# Editing a nanobody against a CopC family protein

The starting design was a nanobody modelled with its CDR3 loop lying along the strands of its target, a copper resistance CopC family protein from Rhodobacterales.

Target sequence: MLKPLRRRTALLALAFCLAVPAFAHSKKEASSPADGATLSAAPEVITLTFDKPTTVTSIRLTGSDGTDHEVERRSPLTPATTFEATPAAIPAGSYIIEWRGLAEDGHPLQGTVSFSIQ

Starting nanobody: QVQLQESGGGLVQAGGSLRLSCAASGRTFSLYDMGWFRQAPGKEREFVAAISSRDGSTNYADSVKGRFTISRDNAKNTVYLQMNSLKPEDTAVYYCAAARSTTTRDGELYWGQGTQVTVSS

Predicted complex (target, then binder):
């Protein structure tokens, strides 16, 4: 007596696994420093630009040695297309900005910006 | 850092009103931008209202404009959300949020524990 193998149950479920794609991620995103930029001096301001109003909920500035650097956020909680923050005076080196945000409708987004200072 | 505690949630009929409070601990409350976010079941946390520490200017999500009013009392370290003309779609957990102008590590928002608002039809 062979047990009926429901191998096609997974195949039938594939038709239902057409997930709702997160098309909201087609945002234009710009930054200062630009991603991949090489700067001659520490930036006086970090700017993130979004194609839709966004609340930045987290921003971190980390050196390639793993050191966390202070970042003073300037932007209010109100969703906006531009977020500004003032980094600490940072020396020559390689850096990563990690950020997270919420679109006005609550859609989460996140990203990184890499830059270096000679 | 700041600790936030919301209160004032509850069950209310559609068309009714509620006033939420968020008490903040900390001696520098006047330096924090304050706001309210909400999260309905199965949905993401969305912006509701904010009030600036610098000039007291306010901003609202379109879905609540004209119905909700945010205010703050720096002497009491408290931010309020007056919610009028409530609708069933306002049903959510409401979270108080605070943004400090300076952080040592990561520019994070601070969040309260949330208070449930349920609007029955």
């Amino acid at each position: 007596m062979l047990k009926p193998l429901r191998r096609r149950t997974a195949l039938l479920a594939l038709a239902f696994c057409l997930a709702v794609p997160a098309f909201a991620h087609s945002k234009k995103e710009a930054s200062s420093p630009a991603d991949g930029a090489t700067l001659s001096a520490a930036p006086e301001v970090i700017t993130l630009t979004f194609d839709k109003p966004t609340t930045v909920t987290s921003i971190r500035l980390t050196g390639s040695d793993g050191t966390d650097h202070e970042v003073e956020r300037r932007s209010p909680l109100t969703p906006a297309t531009t977020f500004e923050a003032t980094p600490a005076a940072i020396p020559a080196g390689s850096y990563i900005i990690e950020w997270r945000g919420l679109a006005e409708d609550g859609h989460p987004l996140q990203g990184t910006v890499s830059f270096s200072i000679q | 850092q700041v600790q936030l505690q919301e209160s004032g949630g509850g069950l209310v009929q559609a068309g009714g009103s509620l006033r939420l409070s968020c008490a903040a601990s900390g001696r520098t409350f006047s330096l924090y931008d304050m706001g309210w976010f909400r999260q309905a079941p199965g949905k993401e946390r969305e912006f509701v209202a904010a009030i600036s520490s610098r000039d007291g200017s306010t901003n609202y999500a379109d879905s609540v404009k004209g119905r909700f009013t945010i205010s703050r009392d720096n002497a009491k370290n408290t931010v309020y959300l007056q919610m009028n003309s409530l609708k069933p779609e306002d049903t959510a957990v409401y979270y108080c949020a605070a943004a400090r102008s300076t952080t040592t590590r990561d520019g994070e928002l601070y969040w309260g524990q949330g208070t449930q608002v349920t609007v029955s039809s």

All structures and outcomes came from comparing computed predictions, and none was measured. Numbering runs sequentially along each chain, without an antibody scheme.

In CDR3, Ser101, Gly107 and Leu109 formed backbone-to-backbone hydrogen bonds with target Arg73, Ile59 and Thr57, respectively. Asn59 in CDR2 hydrogen-bonded to target Thr78. In the framework, Phe37 rested against target Leu102, and Phe47 against target Thr78 and Pro79. Every edit was made to the template, meaning the best nanobody so far.

## Histidine in place of Gly35, lysine in place of Leu109

The predicted effect of this pair was strongly unfavorable for binding. Gly35 in CDR1 had grazed target Leu77, while Leu109 had lain against target Thr57 and Leu77. The variant could not be placed reliably. Crowding or charge near that hydrophobic leucine may have been responsible.

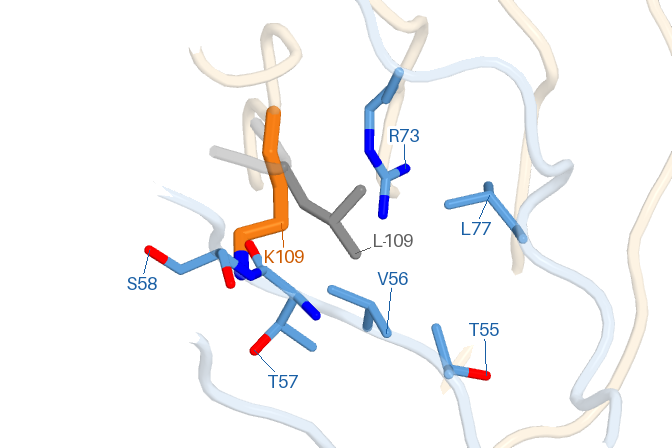
Lysine (orange) in place of Leu109 (gray), overlaid on the template's pose, with target residues including Thr57 and Leu77 in blue. The close-ups each come from a single predicted structure, whose polar contacts are dashed; only those that persist from model to model count as bonds in the text.

## Leucine in place of Asp106

Predicted affinity for the Leu106 variant stayed about the same, and the edit was not kept. This CDR3 aspartate had only brushed target Arg60, whereas leucine packed against it. The added contact may have offset a lost charge attraction.

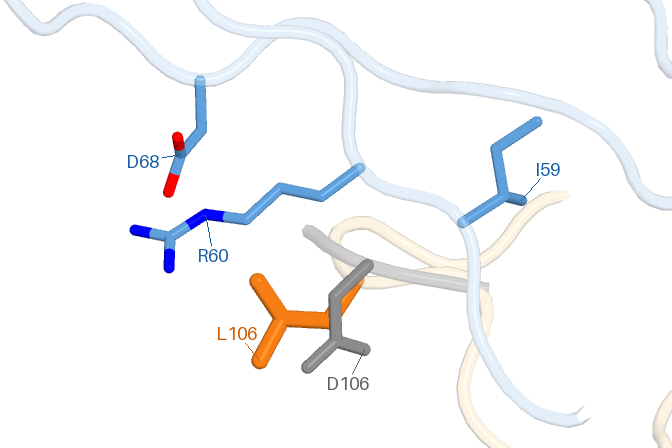
Leucine in place of Asp106, with target Ile59, Arg60 and Asp68.

## Aspartate in place of Thr102, glycine in place of Leu109

Modelled affinity after these CDR3 edits stood far below the template's. Thr102 had contacted target Glu70, and Leu109 target Thr57 and Leu77, but now no dependable pose emerged. Aspartate may have repelled the glutamate, or glycine may have loosened the paired backbone.

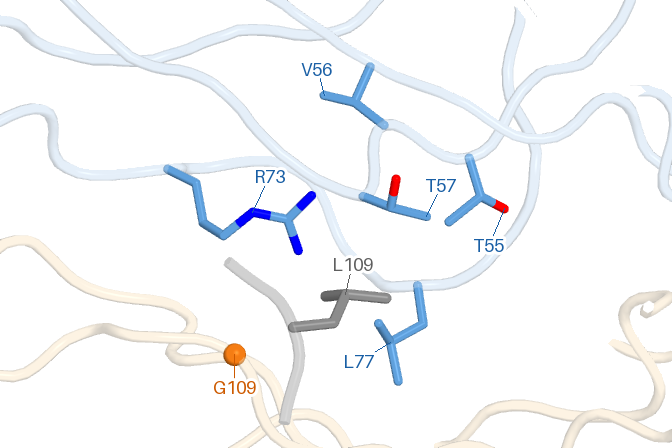
Glycine in place of Leu109, overlaid on the template's pose near target Thr57 and Leu77.

## Phenylalanine in place of Asn59, tryptophan in place of Arg100

Together these edits were computed to be unfavorable for binding. Phe59 still touched target Thr78 but lacked asparagine's hydrogen bond, a plausible cost. In CDR3, Trp100 made as little contact with target Arg73 as arginine had. New packing between binder Phe37 and target Thr55 apparently did not compensate.

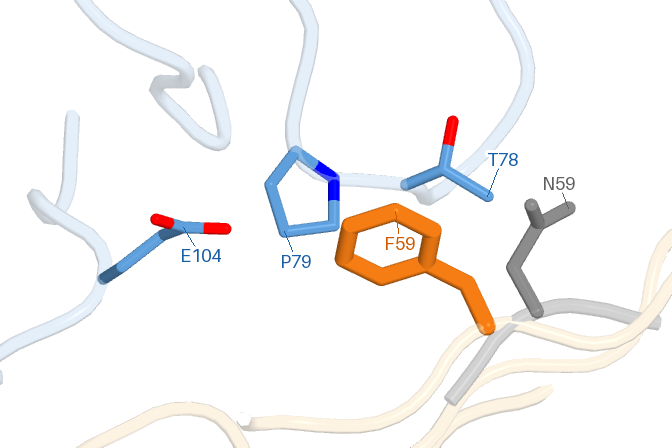
Phenylalanine in place of Asn59, with target Thr78, Pro79 and Glu104.

## Proline in place of Ala50, phenylalanine in place of Thr102

Predicted affinity for this variant went down. Ala50 in CDR2 had skirted target Leu77 and Thr78, and Thr102 had met target Glu70. The new pose was uncertain, so backbone strain from proline and crowding by phenylalanine remained only possibilities.

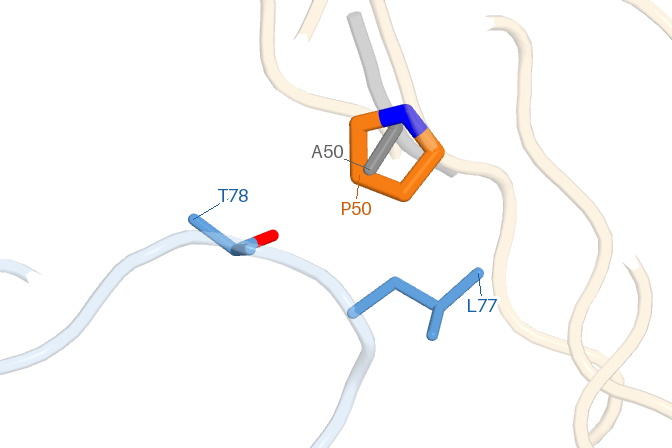
Proline in place of Ala50, with target Leu77 and Thr78.

## Tyrosine in place of Thr103, alanine in place of Leu109

Expected affinity after these CDR3 edits fell below the template's. Thr103 had lightly touched target Glu70 and Val71, and Leu109 had sat against target Thr57 and Leu77. With two edits and no trustworthy pose, neither could be singled out.

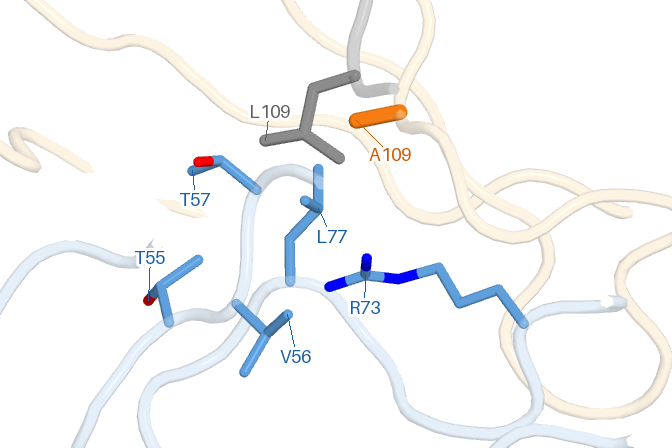
Alanine in place of Leu109, near target Thr57 and Leu77.

## Valine in place of both Met34 and Ala50

The modelled effect of the two valines was unfavorable for binding. Met34 in CDR1 and Ala50 in CDR2 had both made marginal contact with target Leu77, and the variant's placement was unresolved. Such faint contacts did not explain the decline.

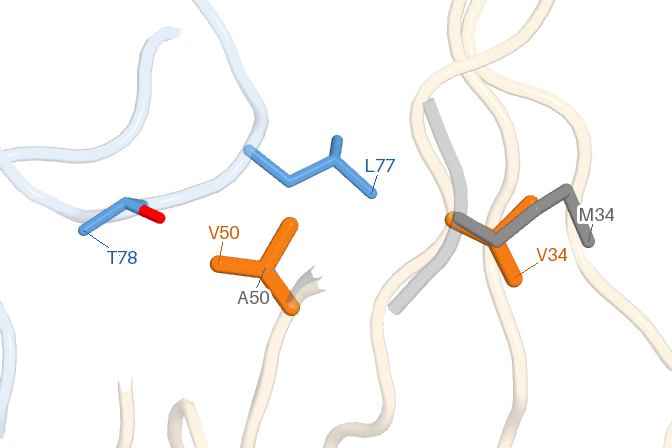
Valine in place of Met34 and Ala50, overlaid on the template's pose beside target Leu77 and Thr78.

## Lysine in place of Ser101, isoleucine in place of Thr102

Predicted affinity for this variant went up, and it became the template. Lys101 kept the backbone bond to target Arg73 and added packing against target Glu72. Ile102 reached both target Glu70 and Glu72, where threonine had packed only against Glu70. Binder Thr103 also gained contact with target Arg73.

A positive side chain probably suited this acidic stretch, while isoleucine could cover the glutamates' carbon stems. Their separate contributions were unknown.

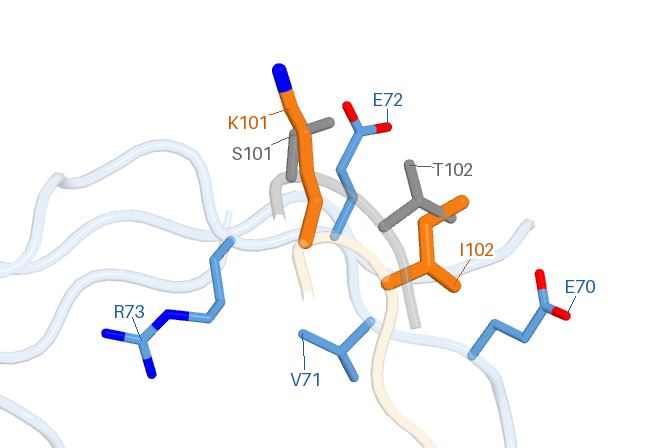
Lysine in place of Ser101 and isoleucine in place of Thr102, with target Glu70 through Arg73.

## Alanine in place of both Gly107 and Leu109

Computed affinity after these CDR3 edits stood above the template's, and both were carried forward. Gly107 had only skimmed target Thr57 through Ile59 in the template, whereas Ala107 hydrogen-bonded through its backbone to target Ser58. Ala109 still touched target Thr57 but gave up leucine's backbone bond there and its contact with target Leu77.

Elsewhere, binder Asp33 traded packing against target Leu77 for a salt bridge with target Arg73, and Phe37 regained contact with target Leu102. Binder Asn59 lost its bond to target Thr78, and Thr103 its packing against target Arg73. The interface seemed to have resettled, which might explain why Ala109 fared differently here than alongside Tyr103.

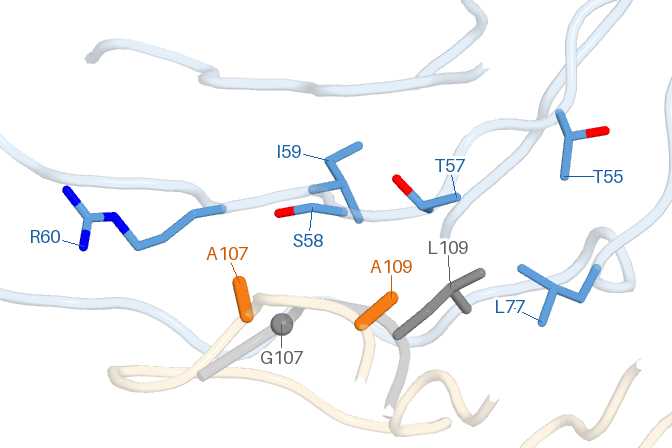
Alanine in place of Gly107 and Leu109, near target Thr57, Ser58 and Leu77.

## Isoleucine in place of Thr103, leucine in place of Ala107

This pair was predicted to be very unfavorable for binding. In the template, Thr103 had hydrogen-bonded to the backbones of target Ile59 and Val71, and Ala107 to target Ser58. The variant had no convincing pose. Losing threonine's hydroxyl or forcing leucine against the target strand could each have hurt.

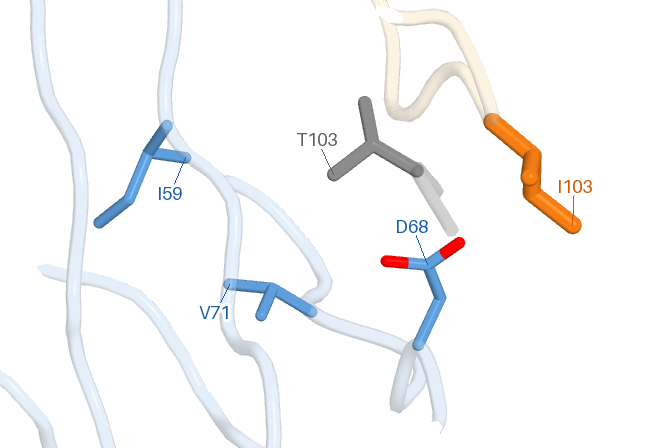
Isoleucine in place of Thr103, overlaid on the template's pose with target Ile59, Asp68 and Val71.

## Asparagine in place of Arg100, glycine in place of Ile102

Predicted affinity for this variant dropped sharply. Binder position 100 remained at the fringe of target Arg73, but glycine lost isoleucine's packing against target Glu70 and Glu72. Binder Asp33 and Lys101 lost their bonds to target Arg73, and Ala50 its contact with target Leu77. A more flexible CDR3 may have unsettled the wider interface.

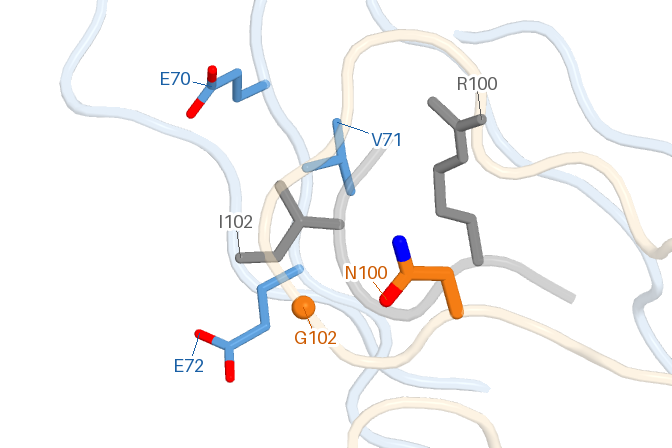
Asparagine in place of Arg100 and glycine in place of Ile102, with target Glu70, Val71 and Glu72.

## Tryptophan in place of both Arg54 and Ile102

Modelled affinity with the two tryptophans stood far below the template's. Arg54 in CDR2 had been close to the like-charged target Arg74, but removing that charge did not save the design, whose pose was doubtful. Tryptophan may have been too bulky for isoleucine's seat on target Glu70 and Glu72.

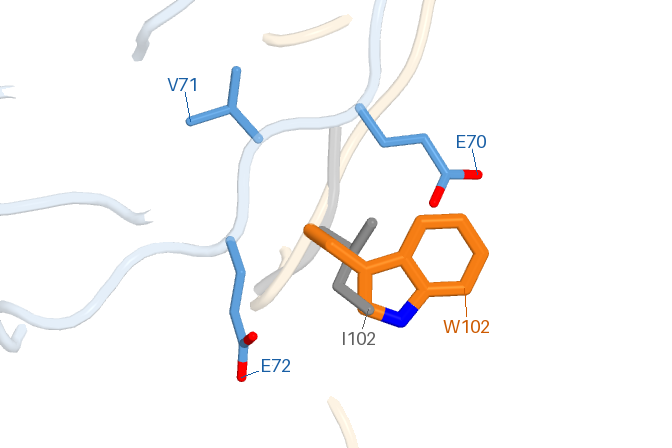
Tryptophan in place of Ile102, with target Glu70, Val71 and Glu72.

## Serine in place of Lys101, threonine in place of Ile102

Restoring these starting residues had a strongly unfavorable predicted effect on binding. Lys101 and Ile102 had together engaged target Glu70, Glu72 and Arg73, and without them no reliable pose was found. The alanines at 107 and 109 therefore appeared to depend on this pair.

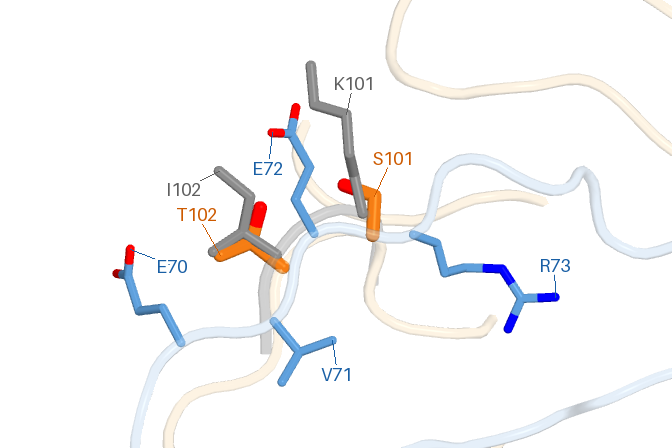
Serine in place of Lys101 and threonine in place of Ile102, with target Glu70 through Arg73.

## Arginine in place of Glu108

Predicted affinity for the Arg108 variant was essentially unchanged, and the template stayed. This CDR3 glutamate had formed a salt bridge with the target's Arg100. Arginine merely grazed target Ser58, and binder Ala107 lost its bond to that serine. The contacts did not explain why these losses were tolerated.

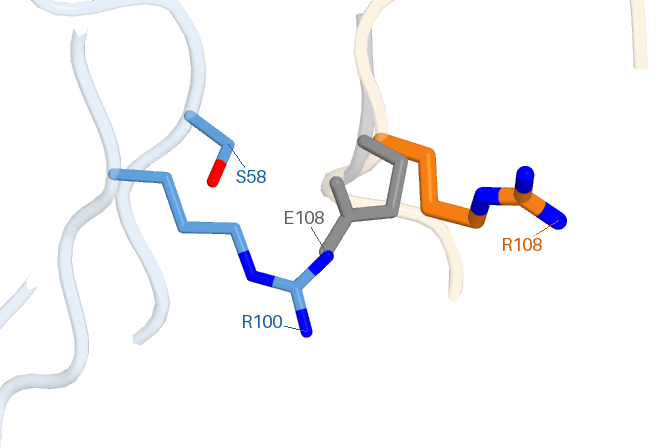
Arginine in place of Glu108, with target Ser58 and Arg100.

## Serine in place of Asp33

Expected affinity after this CDR1 edit lay far below the template's. The salt bridge to target Arg73 gave way to faint contact with target Arg73 and Leu77. Binder Phe37 also lost its packing against target Leu102, and Ala107 its bond to target Ser58. Because the edit came alone, it suggested that aspartate's charge helped anchor the pose.

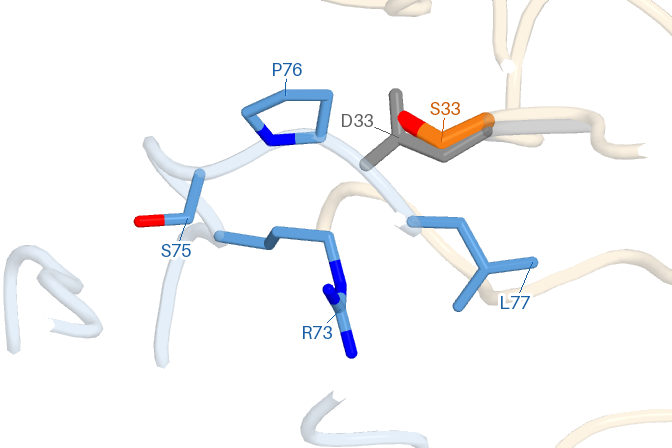
Serine in place of Asp33, near target Arg73 and Leu77.

## Valine in place of both Thr104 and Ala107

The computed effect of these CDR3 edits was highly unfavorable for binding. Val104 touched target Glu70 as threonine had, while Val107 leaned on target Arg60 without alanine's bond to target Ser58. Binder Arg54 no longer sat close to target Arg74. A branched side chain at 107 may have shifted the loop, although the hydroxyl lost at 104 could also have mattered.

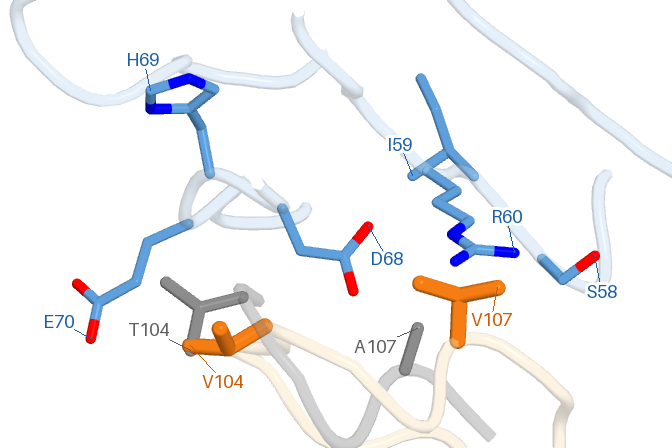
Valine in place of Thr104 and Ala107, near target Ser58, Arg60 and Glu70.

## Leucine in place of Tyr32

Predicted affinity for the Leu32 variant rose, and the edit was kept. Neither residue at this CDR1 position contacted the target consistently, but binder Ala109 gained a backbone-to-backbone bond with target Thr57. The benefit was presumably indirect, perhaps through how the loops packed together.

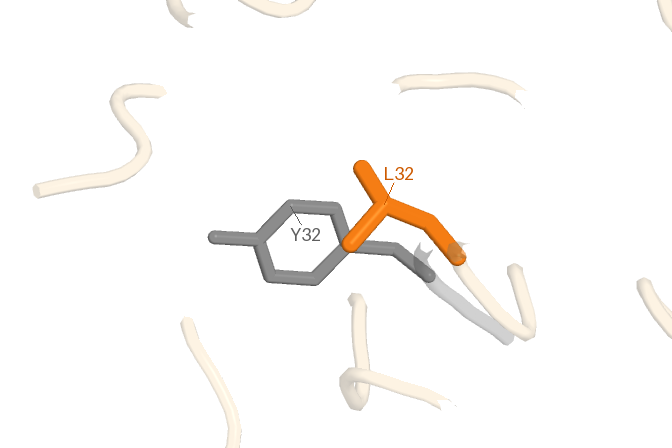
Leucine in place of Tyr32, with no target residue close enough to draw.

## The best design and what the target favored

The Leu32 design was the best overall, with predicted binding far better than the start's. It carried Leu32, Lys101, Ile102, Ala107 and Ala109, and its interface was modelled with confidence.

Final nanobody: QVQLQESGGGLVQAGGSLRLSCAASGRTFSLLDMGWFRQAPGKEREFVAAISSRDGSTNYADSVKGRFTISRDNAKNTVYLQMNSLKPEDTAVYYCAAARKITTRDAEAYWGQGTQVTVSS

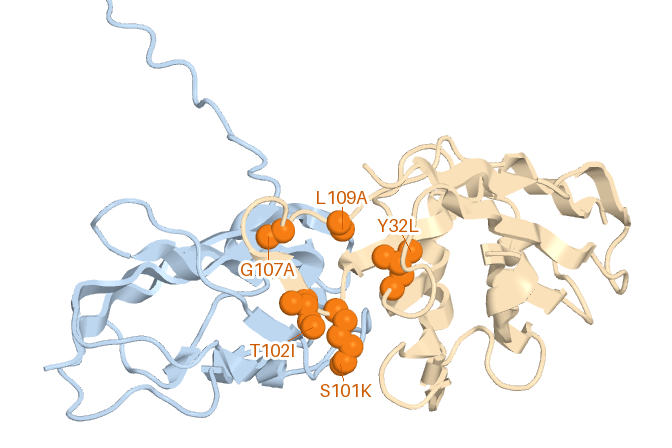
The whole final complex, with the target pale blue, the binder pale orange and side chains that differ from the start as orange spheres.

The predictions favored a CDR3 whose backbone paired with target Arg73, Val71 and Thr57 through binder positions 101, 103 and 109. Along it, they preferred lysine at 101, which ended in a salt bridge with target Glu72, together with a medium-sized hydrophobic residue at 102. The best design also had threonine at 103, bonded to the backbone of target Ile59, and small alanines at 107 and 109.

Outside CDR3, the clearest preference was for an acidic residue at 33, facing target Arg73. The framework aromatics Phe37 and Trp111 covered target Leu102, and Phe47 covered target Thr78 and Pro79, though none was varied. Positions 106 and 108 each tolerated the one edit tried.

The predictions disfavored removing the charge at 33. They also went against designs with glycine, aspartate or an aromatic at 102, larger residues at 50, 103 or 107, and lysine or glycine at 109, although all of those warnings came from paired edits.